The target, a bacterial YheU family protein: MRIPPERLSPDALAGVIDDFVLREGTDYGHDEPTLDRKRAEVRRQLDDEEIVVVFDPKTETVNLMLERDLPSGMR

The starting design, an 80-residue minibinder: SPRRARIERKIAALQDMRARAQGGSERDAPLIEQRAGQIAAGAGDRKQLLREKGALEDQFSALRPIVGDFDSEIETLQQM

Modelled complex:
Amino acid sequence: MRIPPERLSPDALAGVIDDFVLREGTDYGHDEPTLDRKRAEVRRQLDDEEIVVVFDPKTETVNLMLERDLPSGMR
Amino acid sequence: SPRRARIERKIAALQDMRARAQGGSERDAPLIEQRAGQIAAGAGDRKQLLREKGALEDQFSALRPIVGDFDSEIETLQQM
């Protein structure tokens, strides 16, 4: 289920963004400037709706995913 | 009436989604406490436990407003 990102508190959204950036990064040895750049990119993508907030009822978790990867039933 | 039945089915689906979001937060809370206890006791890998606890706390914080969204939508439909 797609959730508007403004429904999360700023701290909750920041945590979900961090979880996404760290999970997306398979590269060993991320440094802090690289993480800050990735965080800023994700926030822009959320503003542009290229990335969306999703509640998954099967896992009972909140995640980010690319909008283009949404199942058609979630749109 | 067919319209009332459709509204009632939508309410039921939202109640199920709300129950699942609430269940997620109720599952996270004792896991957060468990990790906090392990950290305080010096048990296990402190760095990994802090990371796991942080991820659980992020989920717990994200699920609370989602439960509120479902409650608000259910209440709106019940007033129609």

The site included a hydrophobic surface formed by target Met1, Ile3, Phe55 and Val62, a loop and strand running from Pro57 to Asn63, and a mostly helical stretch from Arg7 to Leu22. The binder faced it with helices 1 and 2. All structures and effects on binding described here were inferred by computation, not observed in experiments.

The first mutant, Q59I, had far weaker predicted binding than the start. Binder Gln59, on helix 2, had rested against target Thr61 and Val62 and hydrogen-bonded to the Val62 backbone. An isoleucine side chain cannot make that bond, which may explain why the mutant could not be placed reliably on the target.

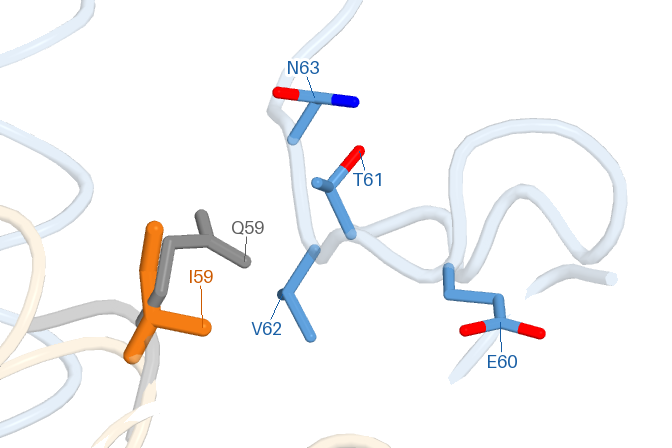
Q59I laid onto the earlier pose, with the old side chain in gray, the new one in orange, and target Glu60 to Asn63 in blue. These views use one predicted model apiece and draw its polar contacts as dashes; some don't hold up in repeat predictions, and the text doesn't count them.

R27Y also ranked far worse than the start. Binder Arg27, on helix 1, had formed a salt bridge with target Glu60. Tyrosine has no positive charge, and the lack of a dependable pose suggested that the charge pair helped to position the helix.

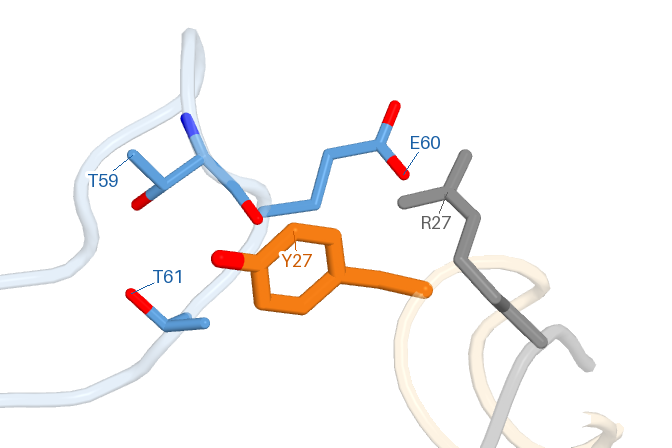
R27Y laid onto the earlier pose, beside target Thr59, Glu60 and Thr61.

With L63Y, predicted affinity was much lower. Binder Leu63 had nestled against target Phe55 and Val62, whereas the mutant had no well-defined placement. A larger, rigid ring with a polar tip probably fitted this hydrophobic spot poorly.

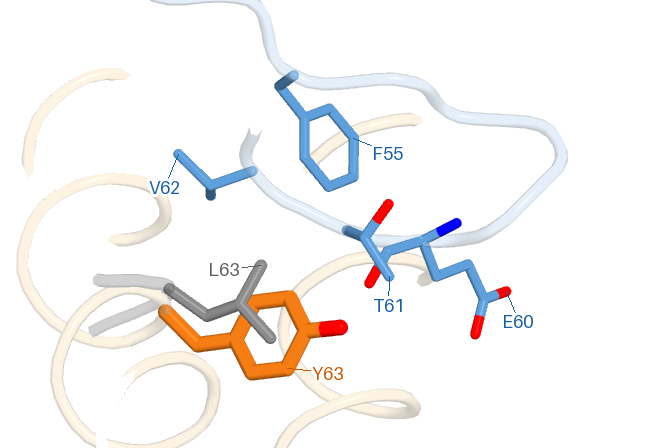
L63Y laid onto the earlier pose, near target Phe55 and Val62.

D69I strengthened predicted binding and became the running best. Binder Asp69 had formed a salt bridge with target Arg7. Isoleucine gave up the bridge but still lay against Arg7, while binder Pro65 lost touch with that residue. Arginine has a hydrocarbon stem as well as a charged tip, so an uncharged neighbor may have suited it here.

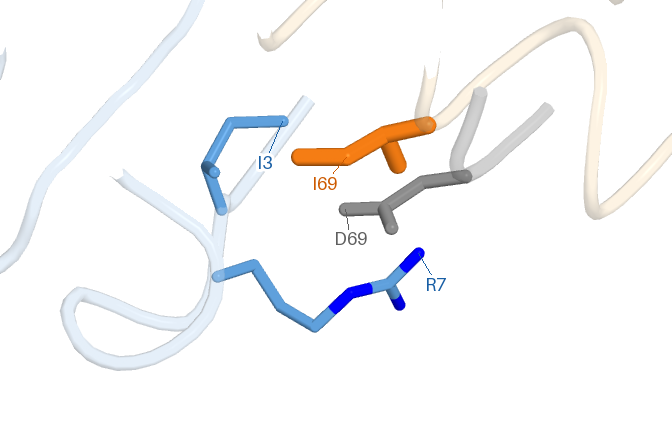
D69I with target Ile3 and Arg7.

The double mutant R20Q/A21L ranked far below the running best. Binder Arg20 had touched target Phe55, Pro57 and Glu60, and binder Ala21 had met Phe55 too. No reliable complex emerged. Loss of the long cationic side chain, crowding by leucine, or both could have been responsible.

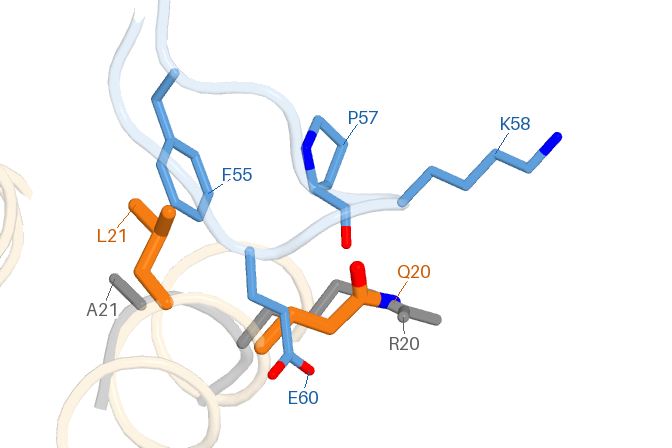
R20Q/A21L laid onto the earlier pose, near target Phe55, Pro57 and Glu60.

R51A left predicted affinity about the same and was not kept. Neither arginine nor alanine at this helix 2 position made lasting contact with the target, so there was presumably little to lose.

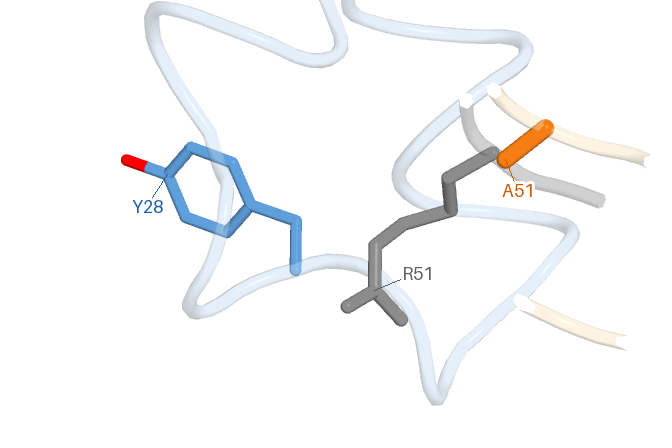
R51A with target Tyr28.

I69T ranked about level with the running best, which retained isoleucine. Threonine leaned on target Arg7 as isoleucine had. Both are uncharged and branched at the beta carbon, features that may have mattered more than hydrophobicity alone.

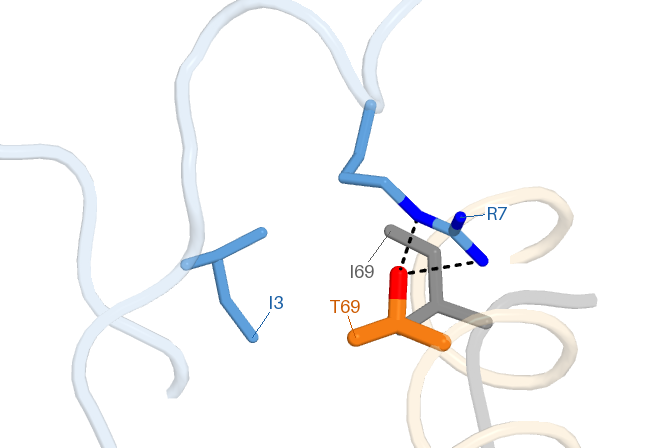
I69T with target Ile3 and Arg7.

L63W was expected to hurt binding greatly. In place of leucine's fit against target Phe55 and Val62, there was no trustworthy pose. Tryptophan thus echoed tyrosine, supporting the inference that the position had too little room for a large ring.

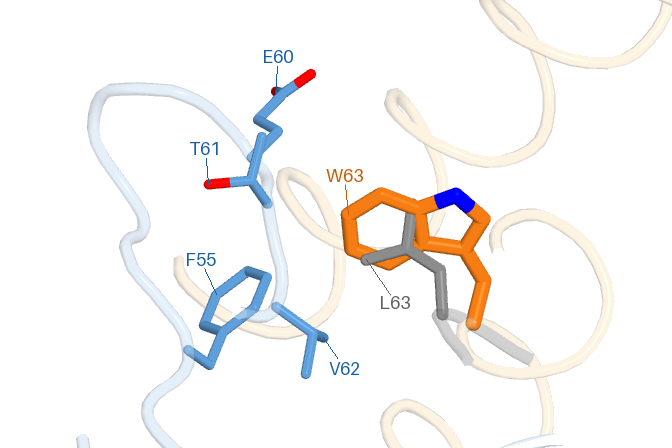
L63W with target Phe55, Glu60, Thr61 and Val62.

Predicted affinity was higher for G23A/I66V, and both changes were carried forward. Binder residue 23 only grazed target Glu60 before and after. Binder Val66 kept isoleucine's contacts with target Ile3 and Phe55 but not those with Leu8 and Val62. Elsewhere, binder Ile69 reached target Ile3, and binder Gly24 lost its backbone hydrogen bond to target Glu60. These contacts did not readily explain the gain, and this mutant alone could not assign it to either change.

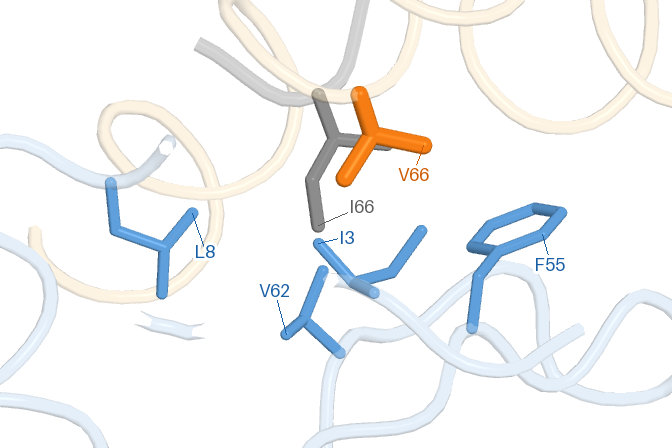
I66V with target Ile3, Leu8, Phe55 and Val62.

D58R gave stronger predicted binding and became the running best. Binder Asp58 had sat against target Gly15, with its negative charge near target Asp19. Arginine touched both residues and formed a salt bridge with Asp19, probably turning repulsion into attraction. Binder Gln59 also gained a hydrogen bond to that aspartate, while binder Ile69 left target Ile3.

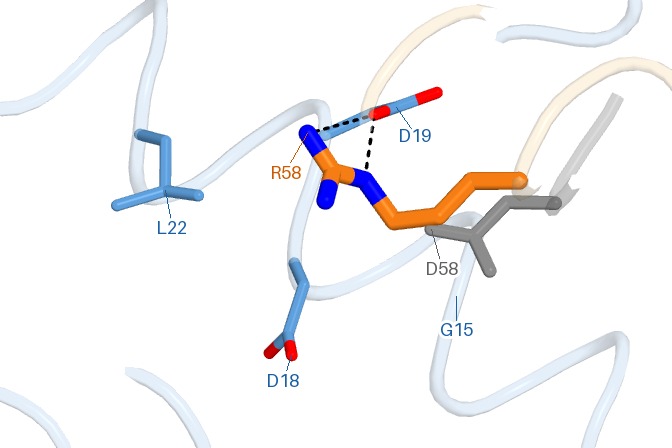
D58R with target Gly15, Asp18, Asp19 and Leu22.

For M17V/A21I, predicted affinity was far lower. Binder Met17 had spanned target Met1, Phe55 and Pro57, with binder Ala21 also against Phe55, but the mutant's placement was uncertain. Valine has less reach than methionine, isoleucine is bulkier than alanine, and both favor helices less than the residues they replaced. Any of these effects could have contributed.

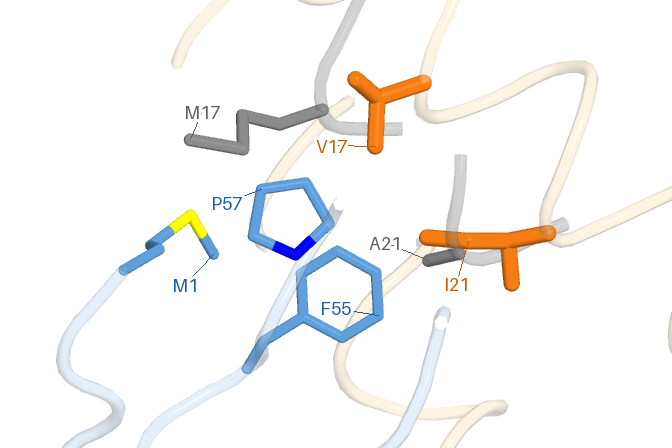
M17V/A21I with target Met1, Phe55 and Pro57.

P65S ranked better and was carried forward. Binder Pro65 had by then been resting on target Leu8, whereas serine hydrogen-bonded to the backbone of target Ser9. That bond, and perhaps the removal of proline from a helix, offered plausible explanations. Binder Arg20 also gained a salt bridge with target Glu60, and binder Leu63 and Ile69 reached target Thr61 and Leu8, respectively. In exchange, binder Gln59 lost its bond to target Asp19, and binder Val66 parted from target Ile3.

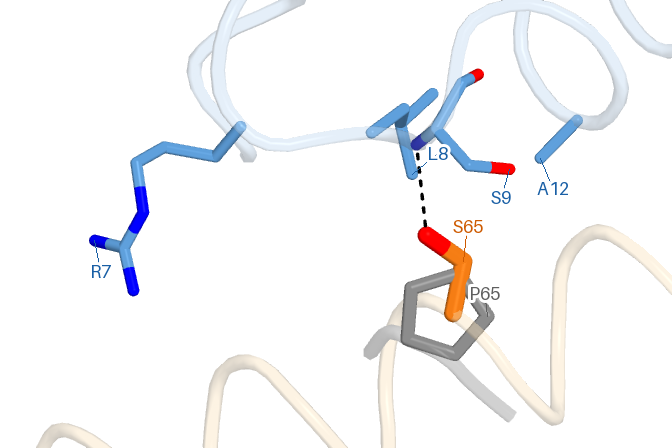
P65S with target Arg7, Leu8, Ser9 and Ala12.

Q59I, made this time on the new running best, again gave far weaker predicted binding. Glutamine had touched target Thr61 and bonded to the Val62 backbone. Isoleucine held no persistent contact, and binder Ile69 lost target Leu8. The same outcome in two backgrounds pointed to the glutamine amide as an anchor.

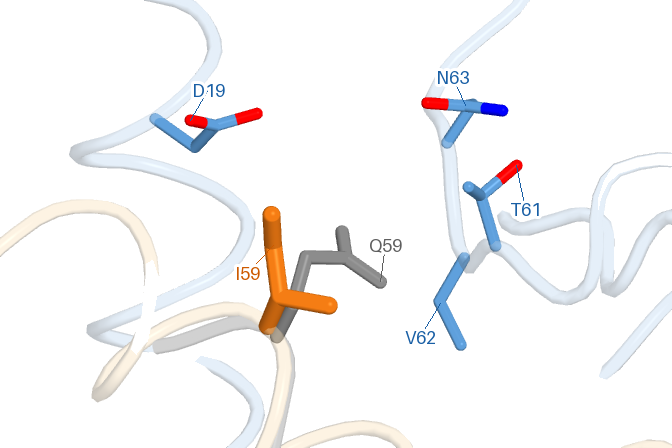
Q59I with target Asp19, Thr61, Val62 and Asn63.

R20K made little difference to predicted affinity and was not adopted. Lysine still lay against target Phe55 and Pro57, but lacked arginine's hydrogen bond to the Pro57 backbone and its salt bridge with Glu60. Those polar contacts therefore seemed dispensable when a long, positive side chain remained.

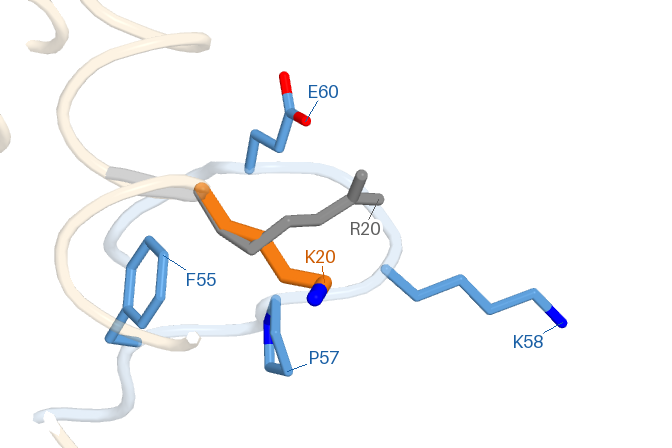
R20K with target Phe55, Pro57, Lys58 and Glu60.

L63N/I69W ranked worse than the running best. Binder Asn63 traded leucine's contacts with target Phe55, Thr61 and Val62 for a hydrogen bond to the Glu60 backbone. Binder Trp69 spread over target Met1, Ile3, Pro4 and Arg7, where isoleucine had met Arg7 and Leu8, and binder Leu14, Ser65 and Val66 gained contacts too. Losing the hydrophobic leucine may have outweighed these additions, although neither change was tested alone.

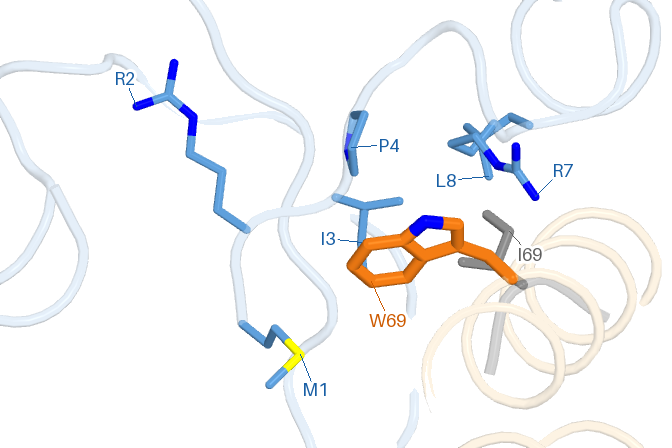
I69W with target Met1 to Pro4, Arg7 and Leu8.

The reversion A23G left predicted binding essentially unchanged, and alanine stayed. Either residue merely brushed target Glu60, although binder Arg20 lost its salt bridge to that glutamate in the mutant. The result suggested that I66V had supplied the gain of G23A/I66V, with the caveat that the background had since changed.

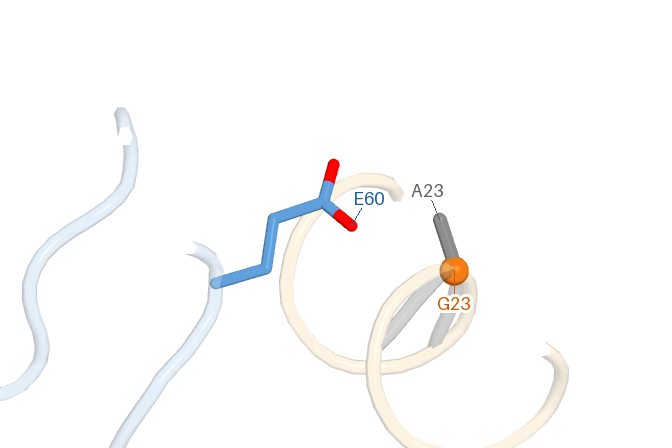
A23G with target Glu60.

L14I/R58P lowered predicted affinity. Binder residue 14 lost its faint contact with target Met1. Binder Pro58 touched target Ala12 and Gly15 but could not keep arginine's salt bridge with Asp19. Other helix 2 contacts shifted, with binder Ser61 gaining a hydrogen bond to target Ser9 and binder Ser65 losing its own. The missing charge and proline's strain on the helix were likely causes, though a role for L14I could not be excluded.

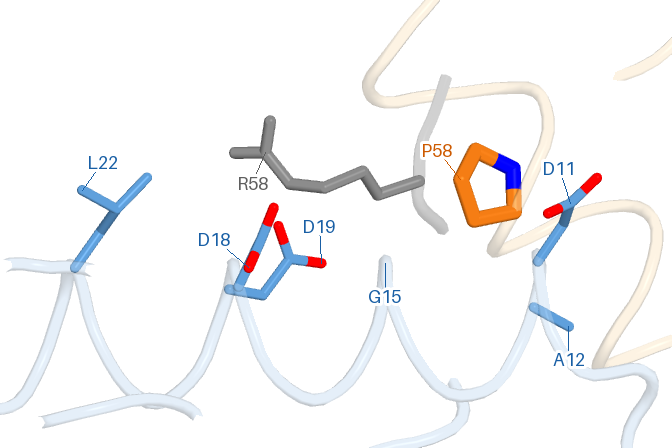
R58P with target Ala12, Gly15, Asp19 and their neighbors.

S61T ranked about the same as the running best and was not kept. Binder Ser61 had only skimmed target Asp11 and Ala12. Threonine, with its extra methyl group, settled against both, but the closer contact brought no evident benefit.

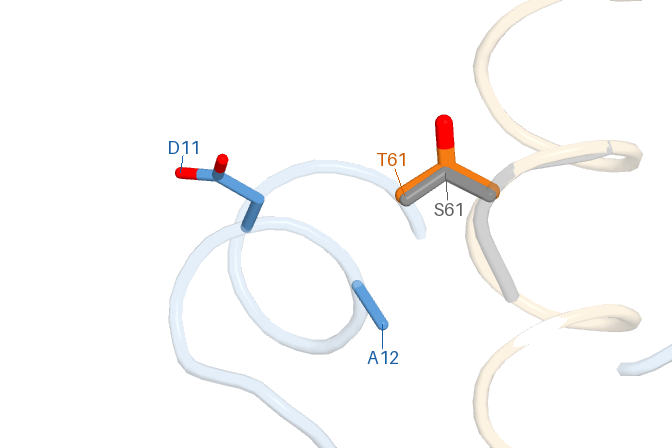
S61T with target Asp11 and Ala12.

The best design overall was G23A/D58R/P65S/I66V/D69I, which ranked far better than the start and had a confidently predicted interface.

Its sequence: SPRRARIERKIAALQDMRARAQAGSERDAPLIEQRAGQIAAGAGDRKQLLREKGALERQFSALRSVVGIFDSEIETLQQM

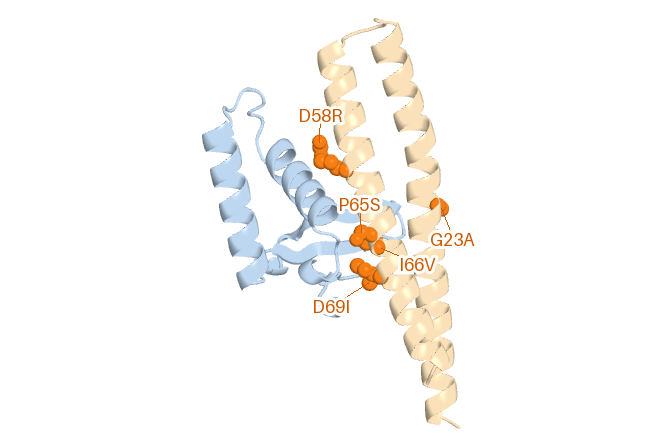
The whole final complex, with the target in pale blue, the binder in pale orange, and side chains that differ from the start as orange spheres.

Taken together, the predictions favored a binder that surrounded target Phe55 with closely fitted hydrophobic side chains, here Met17, Ala21, Leu63, Val66 and Phe70, along with a long arginine or lysine at position 20. Around this core they favored specific polar partners: binder Arg27 for target Glu60, binder Arg58 for target Asp19, and binder Gln59 and Ser65 for the target backbone at Val62 and Ser9, respectively. Beside target Arg7, an uncharged isoleucine or threonine suited binder position 69.

On the binder, the predictions argued against large aromatic rings at 63, isoleucine at 59, tyrosine at 27, aspartate at 58 or 69, and proline at 65. With less certainty, because the changes came in pairs, they also disfavored more bulk at 21, shorter side chains at 17 or 20, asparagine at 63, and proline at 58.